Engineer: The target is a LIM zinc-binding domain-containing protein from Heteroderinae, possibly a single domain of it: MSSFSLSSKDIKHPKCERCEKEVPFEDKFVVDRLTIHKSCFKCAICDKALSVGACSLERGLSRYGPLWFCWEHMMTPPGEKEQLIVPKGYKIKFGDKW

The starting binder is an antibody Fv: VH: EVQLLESGGGLVQPGGSLRLSCAASGFTISISLMSWVRQAPGKGLEWVSSIIDDGSSTYYADSVKGRFTISRDNSKNTLYLQMNSLRAEDTAVYYCARILPGGDLSYDGMDVWGQGTTVTVSS VL: QAVLTQPASLSASPGASASLTCTLRSGINVGSYWIYWYQQKPGSPPQYLLRYYTDSDKQQGSGVPSRFSGSKDASANAGILLISGLQSEDEADYYCMIYHNKKLVFGGGTKLTVL

Structure prediction before any mutation:
Amino acid sequence: MSSFSLSSKDIKHPKCERCEKEVPFEDKFVVDRLTIHKSCFKCAICDKALSVGACSLERGLSRYGPLWFCWEHMMTPPGEKEQLIVPKGYKIKFGDKW
Amino acid sequence: EVQLLESGGGLVQPGGSLRLSCAASGFTISISLMSWVRQAPGKGLEWVSSIIDDGSSTYYADSVKGRFTISRDNSKNTLYLQMNSLRAEDTAVYYCARILPGGDLSYDGMDVWGQGTTVTVSS
Amino acid sequence: QAVLTQPASLSASPGASASLTCTLRSGINVGSYWIYWYQQKPGSPPQYLLRYYTDSDKQQGSGVPSRFSGSKDASANAGILLISGLQSEDEADYYCMIYHNKKLVFGGGTKLTVL
């Protein structure tokens, strides 16, 4: 690897896996190899802010991108989860999988 | 080695009480949803109760609600089931089991079960 | 009406396939649920096999052979456990389970005999 120098204007911020907008370094959060805004790491049903080890990702709804659920909601059947989150504005991302 | 070991079963008269314990080793229960499942002689599996990681929410089958209390002591790595007002139909092998939650959703169902402890309610 | 109904018994020959059904009662739709499957041999606790939601969203238990697979029959409102290439050690009781109304609910179990 050759050495190089970067200016601050050349640095690209990763996109949030939840909302698909740029994540500034000060708001960056990584969970399960996914980069998101800290504010996007919340239960999709109740909006409770989550912490690692106290939440779960619903693989049965992967067509919506990554969706996390708190312990109270994580065992909810995927069909019921879907019925609860669609009115909140969650939408299917392109394709059946992300 | 990941293990669950139940204890506290025995023979008790109707109306009596027992307290079951489930000691975990090889993993920390504080990161798991824990459950009790029972099986009457010659019968199928019946879910009894579950408790979330910090104990703030508990869930019960209708058949035991009001009589049984699930609890956990994460500092002792132990799950409990307090059984009061026991009836003949509570006679069963009682298993404890874990459900692994995780950010990666490694829900393996009840992936670790204990050997079971036998409760017999008879006059 | 029971939430989950399984046939009490099923027989199949070594090397054949067995299709075990888990029917949800009317009013709840199999399409909305993860269907969990467990195997229990005499004298032992149950062992987790797999869960199935769709062909794209399923999970095999650790160490569970690929000849065990899940599916659904929407017209019958049922989850299905398929065991192909039956071996004598597959003789066991099989239970389905769902999370319904904040409760874990097991089916009555199917005793599989391999003759």
């Amino acid at each position: 690897m050759s050495s190089f120098s970067l200016s601050s204007k050349d640095i690209k911020h990763p996109k949030c896996e939840r909302c698909e907008k740029e994540v500034p370094f000060e708001d960056k959060f990584v969970v399960d190899r996914l980069t998101i805004h800290k504010s996007c790491f919340k239960c999709a049903i109740c909006d409770k802010a989550l912490s690692v080890g106290a939440c779960s990702l619903e693989r049965g709804l992967s067509r919506y991108g990554p969706l996390w659920f708190c312990w109270e909601h994580m065992m909810t059947p995927p069909g019921e989860k879907e019925q609860l989150i669609v009115p909140k504005g969650y939408k299917i991302k392109f394709g059946d999988k992300w | 080695e990941v293990q669950l070991l139940e204890s506290g079963g025995g023979l008790v008269q109707p109306g009596g009480s027992l307290r079951l314990s489930c000691a975990a080793s090889g993993f920390t229960i504080s990161i798991s949803l824990m459950s009790w499942v029972r099986q009457a002689p010659g019968k199928g599996l019946e879910w009894v109760s579950s408790i979330i990681d910090d104990g703030s929410s508990t869930y019960y089958a209708d058949s035991v609600k009001g009589r049984f209390t699930i609890s956990r002591d994460n500092s002792k790595n132990t799950l409990y089931l307090q059984m009061n007002s026991l009836r003949a139909e509570d006679t069963a092998v009682y298993y404890c089991a874990r459900i692994l939650p995780g950010g990666d959703l490694s829900y393996d169902g009840m992936d670790v079960w204990g050997q079971g402890t036998t409760v017999t309610v008879s006059s | 009406q029971a939430v989950l109904t399984q046939p009490a018994s099923l027989s199949a020959s070594p090397g054949a396939s067995a299709s075990l059904t888990c029917t949800l009662r009317s009013g709840i739709n199999v399409g909305s649920y993860w269907i969990y499957w467990y195997q229990q041999k005499p004298g032992s606790p149950p062992q987790y096999l797999l869960r199935y939601y769709t062909d794209s969203d399923k999970q095999q238990g650790s160490g569970v052979p690929s000849r065990f697979s899940g599916s659904k029959d929407a017209s019958a409102n049922a989850g299905i456990l398929l065991i192909s290439g039956l071996q004598s050690e597959d003789e066991a009781d099989y239970y389905c389970m769902i999370y319904h109304n904040k409760k874990l609910v097991f089916g009555g179990g199917t005793k599989l005999t391999v003759l």

Where do they meet?

Analyst: The heavy chain sits mainly against target Trp71, Glu72, Met74 and Met75, also reaching Ser56 and Arg59. The light chain covers target Glu58 through Gly60 and Met75 through Gly79. Binder residues carry H: or L: and are numbered sequentially along each chain. All structures and effects on binding here are a model's plausible estimates, not measurements.

Engineer: What does L:Asp57 to Trp do in CDR-L2?

Analyst: It is computed to be strongly unfavorable. The aspartate rests against target Arg59 and Gly60, whereas the mutant has no reliable docking arrangement. A bulky indole may not fit so close to that loop.

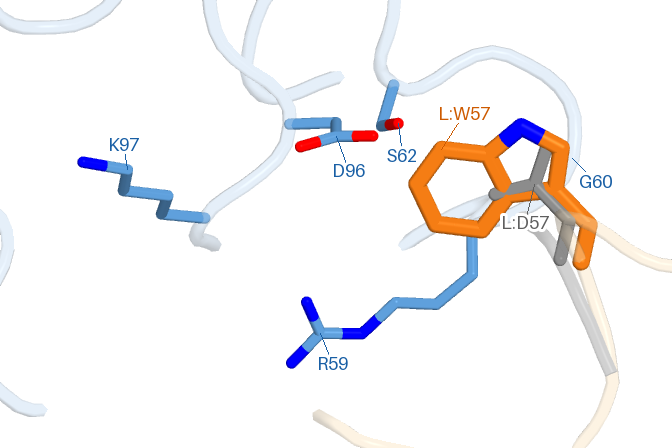
L:Asp57 to Trp, with the old side chain gray, the new one orange, and target residues including Arg59, Gly60 and Ser62 blue. In every panel, a dashed line is a polar contact in that particular model; the text counts only contacts that most of the models share.

Engineer: And H:Leu33 to Ile, in CDR-H1?

Analyst: This mutant is expected to be a much weaker binder. Leucine lies against target Trp71 and Met74, and with isoleucine the complex cannot be placed with confidence. Both are hydrophobic and equal in size, so branching next to the backbone may be the problem.

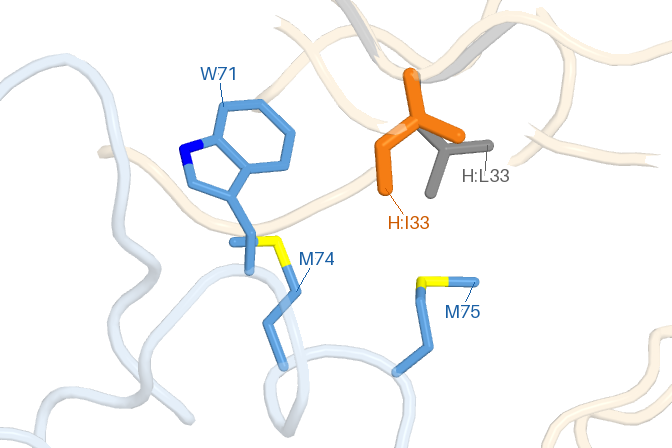
H:Leu33 to Ile beside target Trp71, Met74 and Met75.

Engineer: How does L:Trp34 to Met fare in CDR-L1?

Analyst: The change is computed to be highly unfavorable. Tryptophan hydrogen-bonds to target Glu58 and leans on Pro78, while methionine leaves the binding mode uncertain. Its flexible chain offers neither a hydrogen-bond donor nor a flat ring, which could explain the loss.

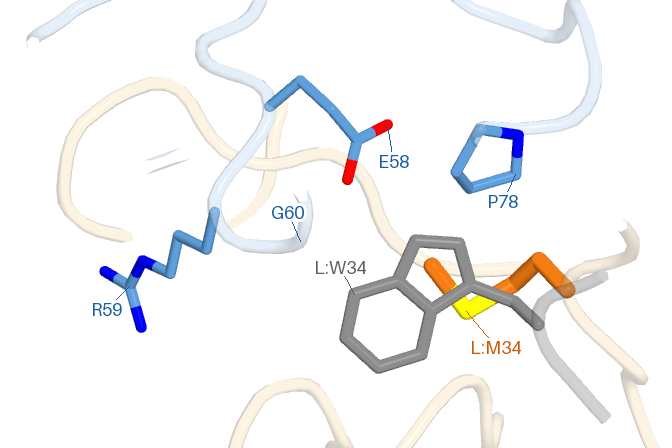
L:Trp34 to Met with target Glu58, Arg59, Gly60 and Pro78.

Engineer: What about H:Gly103 to Thr in CDR-H3?

Analyst: Predicted binding is about the same, so the parent sequence stays. Glycine grazes target Asp32, and threonine finds no lasting partner. A backbone hydrogen bond appears between H:Leu105 and target Leu57, without evident net benefit.

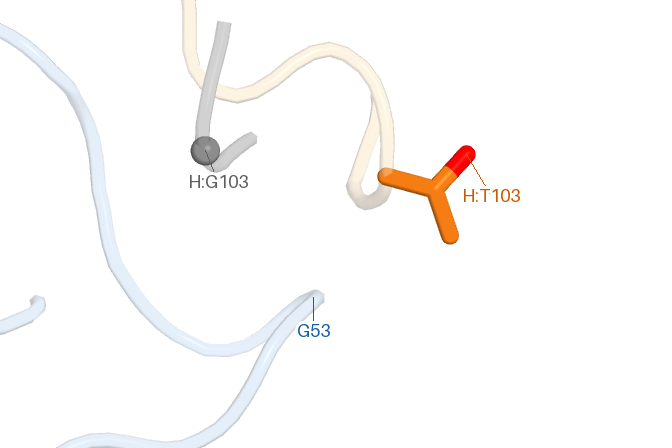
H:Gly103 to Thr near target Gly53, with the old binder overlaid on the new pose.

Engineer: In the same loop, H:Leu105 to Tyr?

Analyst: That is expected to give a weaker binder. Leucine nestles against target Arg59, but tyrosine holds no consistent contact. The longer, rigid ring probably cannot settle where leucine does.

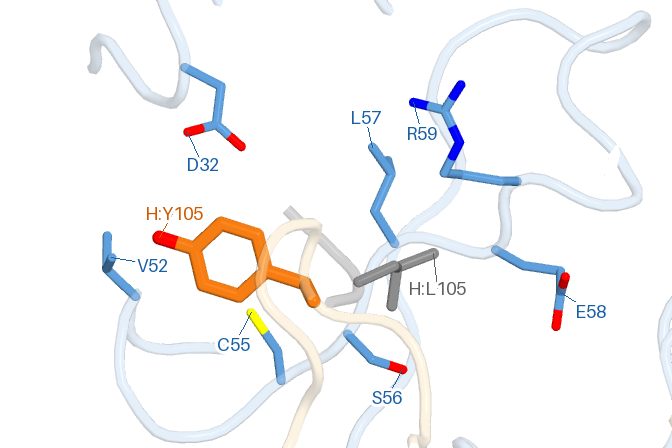
H:Leu105 to Tyr among target residues including Val52, Leu57 and Arg59.

Engineer: What happens with L:Ser32 to Arg in CDR-L1?

Analyst: A much weaker binder is expected. The serine backbone hydrogen-bonds to the backbone of target Gly79, and the mutant yields no trustworthy complex. Arginine has the same backbone groups, so its bulk or positive charge is the likelier cause.

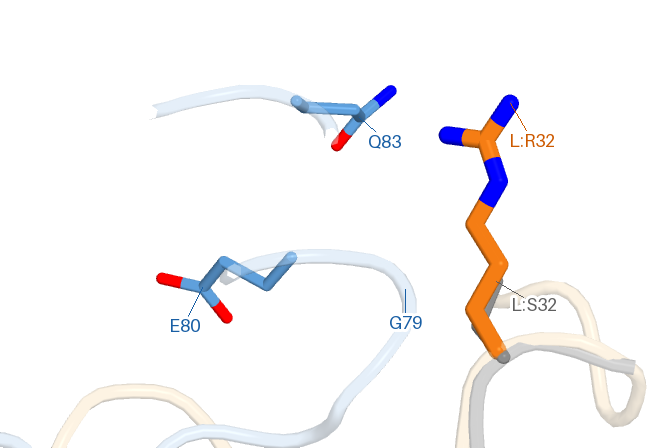
L:Ser32 to Arg beside target Gly79, Glu80 and Gln83.

Engineer: And on the heavy chain, H:Ser32 to Thr?

Analyst: This CDR-H1 change is computed to be neutral and is not kept. Either residue only brushes target Trp71, so the extra methyl seems to have little to work with. H:Tyr107 loses its contact with target Met75 at no apparent cost.

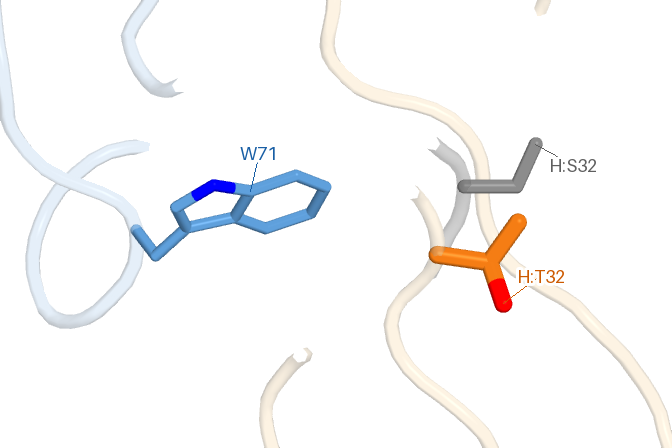
H:Ser32 to Thr next to target Trp71.

Engineer: What does H:Asp104 to Gly do in CDR-H3?

Analyst: It leaves predicted binding essentially level. Aspartate skims target Asp32 and Arg59, glycine skims only Asp32, and H:Leu105 now rests against that target aspartate. Removing a charge near both an acid and a base may have offsetting effects.

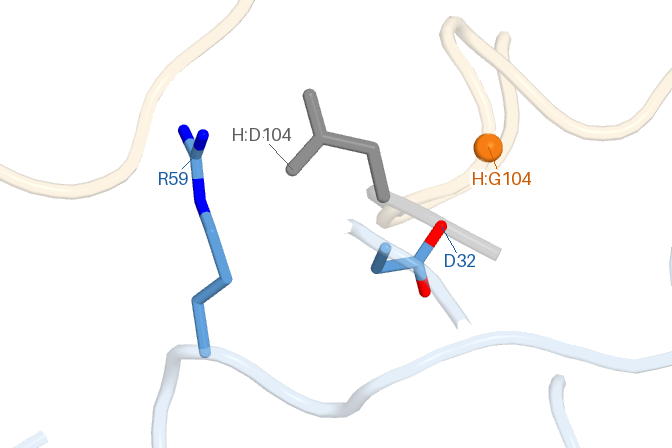
H:Asp104 to Gly with target Asp32 and Arg59.

Engineer: Back in CDR-L1, what about L:Trp34 to Asp?

Analyst: It is computed to be very unfavorable. No dependable arrangement replaces the one in which tryptophan engages target Glu58 and Pro78. Aspartate might repel the glutamate, but uncharged methionine also fares badly, so losing the indole is the simpler explanation.

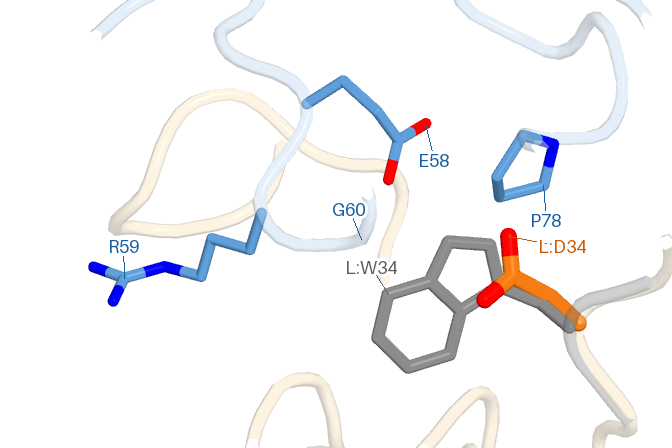
L:Trp34 to Asp overlaid on the parent's pose, with target Glu58, Arg59, Gly60 and Pro78.

Engineer: How about H:Asp104 to Ser?

Analyst: Binding is expected to be similar, and the starting design remains the parent sequence. Serine replaces the aspartate's glancing contacts with a hydrogen bond to target Asp32. Since glycine does equally well, this side chain appears to matter little in this background.

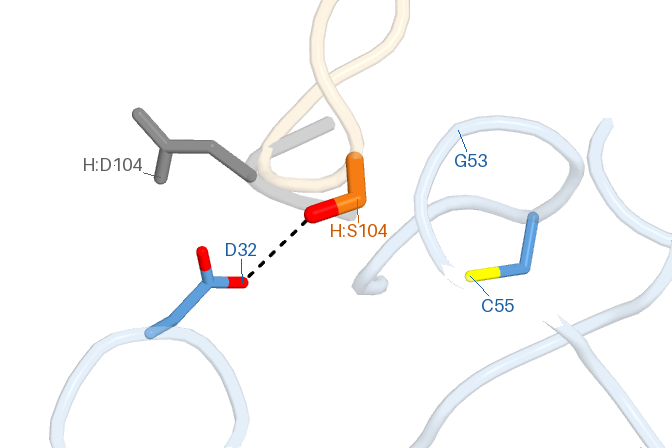
H:Asp104 to Ser near target Asp32, Gly53 and Cys55, with the old binder overlaid on the new pose.

Engineer: What comes of H:Asp53 to Gly in CDR-H2?

Analyst: The mutant is expected to be a stronger binder and becomes the parent sequence. Aspartate presses against target Trp71, which glycine hardly reaches. H:Ser106 gains contact with target Arg59, while H:Leu33 leaves target Trp71, and H:Ser57 and H:Tyr59 lose their hydrogen bonds to target Glu72. These contacts alone do not explain the gain. Removing a carboxylate from beside an aromatic ring, or letting the loop relax, may help.

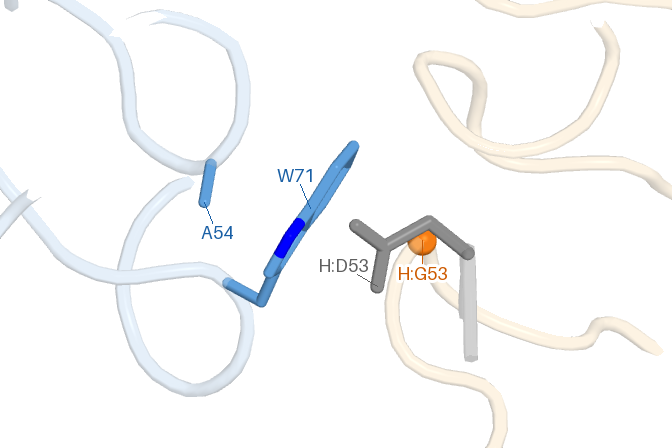
H:Asp53 to Gly beside target Ala54 and Trp71.

Engineer: On that parent, what does H:Leu33 to Ala do?

Analyst: It is computed to be roughly neutral, so leucine stays. Leucine now lies against target Met75, whereas alanine just grazes Trp71. L:Trp34 gains contact with target Gly60, while H:Tyr107 and L:Tyr99 lose target Met75 and Thr76, respectively. Bulk seems dispensable, which fits a shape problem for isoleucine, although the parents differ.

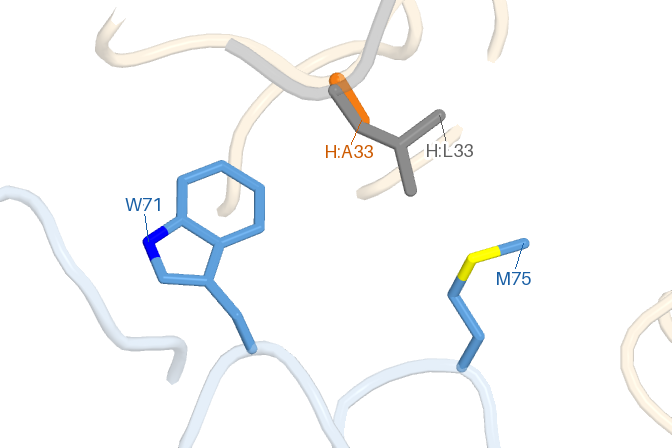
H:Leu33 to Ala with target Trp71 and Met75.

Engineer: And H:Tyr107 to Leu in CDR-H3?

Analyst: This change is computed to be favorable and joins H:Gly53 in the parent sequence. Tyrosine contacts target Met74 and Met75, while leucine sits against Ser56 and Met74. L:Trp34 picks up target Gly60, and L:Tyr99 lets go of target Thr76. A smaller side chain may let the surrounding loops seat better.

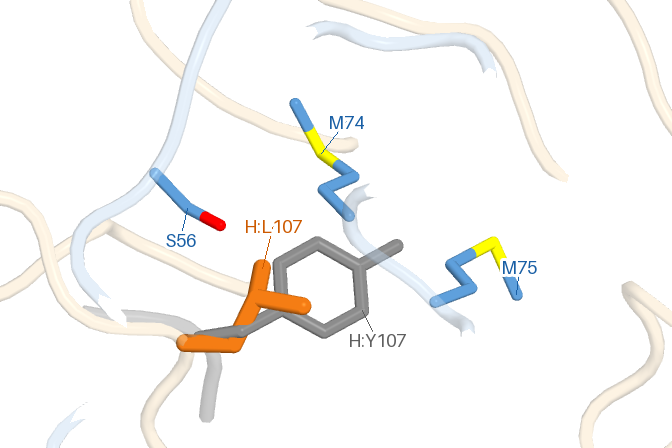
H:Tyr107 to Leu beside target Ser56, Met74 and Met75.

Engineer: At the same position, H:Leu107 to Glu?

Analyst: Predicted binding hardly moves, and leucine is retained. Glutamate gives up target Ser56 and Met74 without finding a stable partner, and the binder shifts. The salt bridge from H:Asp104 to target Arg59 goes, as does the backbone bond from H:Leu105 to target Leu57. L:Lys102 gains a hydrogen bond to the backbone of target Glu72. Leucine's advantage over tyrosine may therefore owe more to removing the ring than to hydrophobic packing.

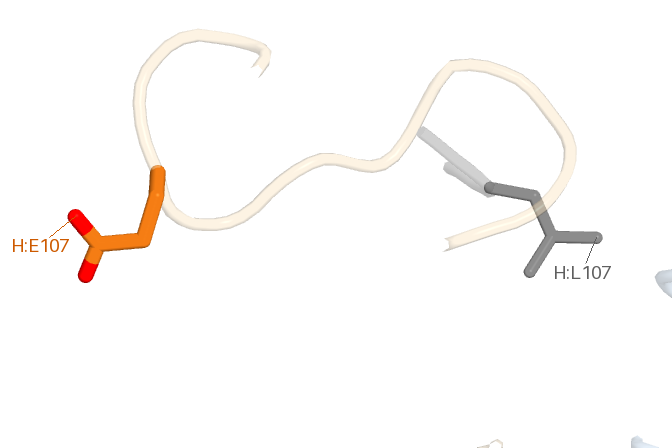
H:Leu107 to Glu, with the old binder overlaid on the new pose and no target residue near enough to draw.

Engineer: What about L:Asp57 to Gly in CDR-L2?

Analyst: A weaker binder is expected. Aspartate touches target Gly60 in this parent, but glycine keeps no regular contact, and L:Ser32 loses its packing against target Gly79. Together with the tryptophan mutant, this suggests a need for modest size, negative charge or both.

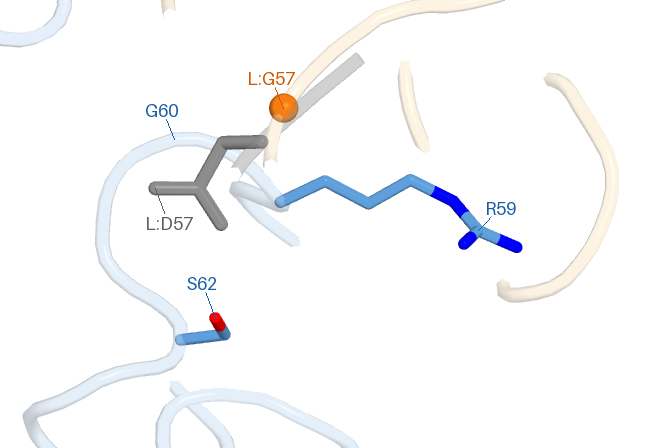
L:Asp57 to Gly with target Arg59, Gly60 and Ser62.

Engineer: How does L:Lys103 to Arg fare in CDR-L3?

Analyst: It is computed to make little difference and is not carried forward. Lysine only brushes target Met75, and arginine has no persistent contact, though H:Leu107 now reaches that methionine. Exchanging positive residues at the rim plausibly alters little.

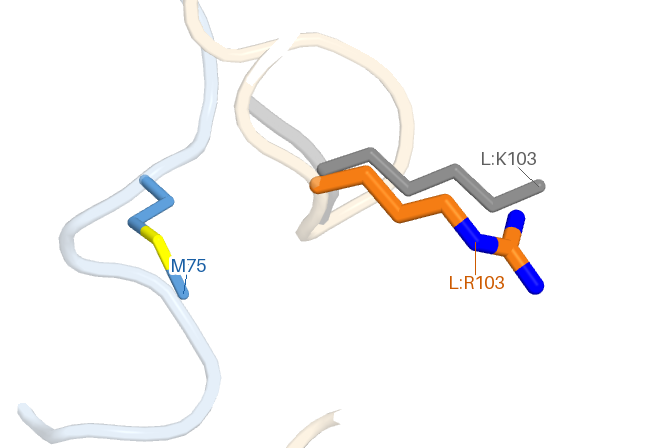
L:Lys103 to Arg near target Met75.

Engineer: And L:Ser32 to Asp in CDR-L1?

Analyst: This mutant is expected to bind about as well as the parent sequence, which stays. Both residues lie against target Gly79 and make the same backbone hydrogen bond to it. The position seems to accept short polar side chains, unlike the long, positive arginine in the earlier background.

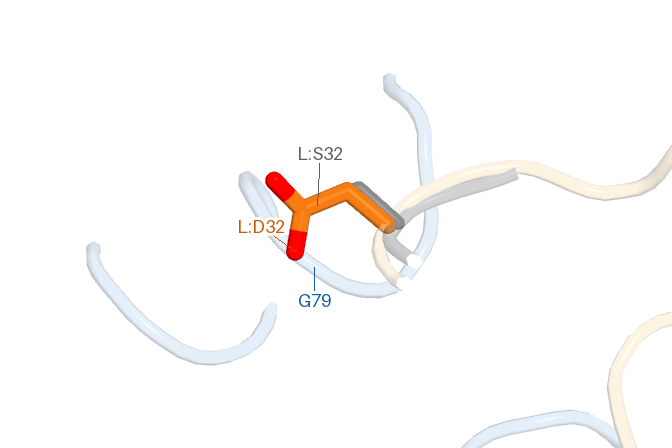
L:Ser32 to Asp beside target Gly79.

Engineer: Which design comes out best overall?

Analyst: The one combining H:Asp53 to Gly and H:Tyr107 to Leu: VH: EVQLLESGGGLVQPGGSLRLSCAASGFTISISLMSWVRQAPGKGLEWVSSIIGDGSSTYYADSVKGRFTISRDNSKNTLYLQMNSLRAEDTAVYYCARILPGGDLSLDGMDVWGQGTTVTVSS VL: QAVLTQPASLSASPGASASLTCTLRSGINVGSYWIYWYQQKPGSPPQYLLRYYTDSDKQQGSGVPSRFSGSKDASANAGILLISGLQSEDEADYYCMIYHNKKLVFGGGTKLTVL

It is expected to be a much stronger binder than the start, with moderate confidence in the modelled interface.

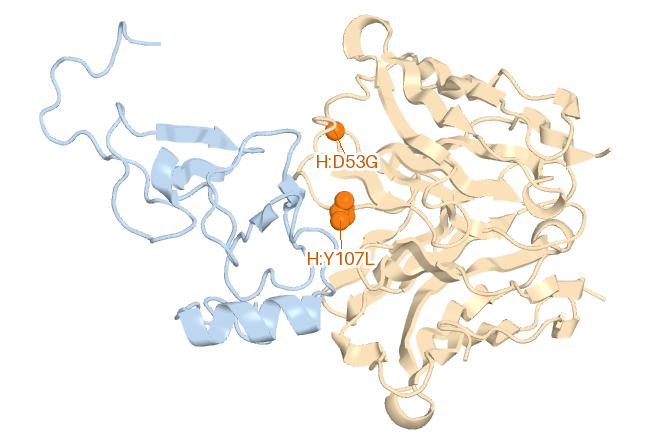
The whole final complex, with the target pale blue, the binder pale orange and side chains that differ from the start as orange spheres.

Engineer: So what does this target want from a binder?

Analyst: On the light chain, the predictions favor an indole at L:Trp34, bonding to target Glu58 and lying against Arg59, Gly60 and Pro78. They also favor aspartate at L:57 beside target Gly60, and a short residue at L:32 whose backbone meets target Gly79. L:Tyr33, L:Tyr53 and L:Tyr99 cover target Pro77, Pro78 and Met75, respectively, and L:Lys102 pairs with target Glu72, though no mutant tests these.

On the heavy chain, they favor glycine at H:53 near target Trp71, which H:Ile52 contacts. Leucine suits H:105, where it touches target Val52 and bonds to the backbone of Leu57, while H:Asp104 and H:Ser106 engage target Leu57 and Arg59. At H:107, leucine against target Ser56 and Met74 is preferred to tyrosine, with glutamate comparable in a shifted pose.

The predictions argue against replacing L:Trp34, and against tryptophan or glycine at L:57, arginine at L:32, isoleucine at H:33 and tyrosine at H:105. Overall, they favor preserving the light chain's fit and trimming selected heavy-chain side chains over adding bulk.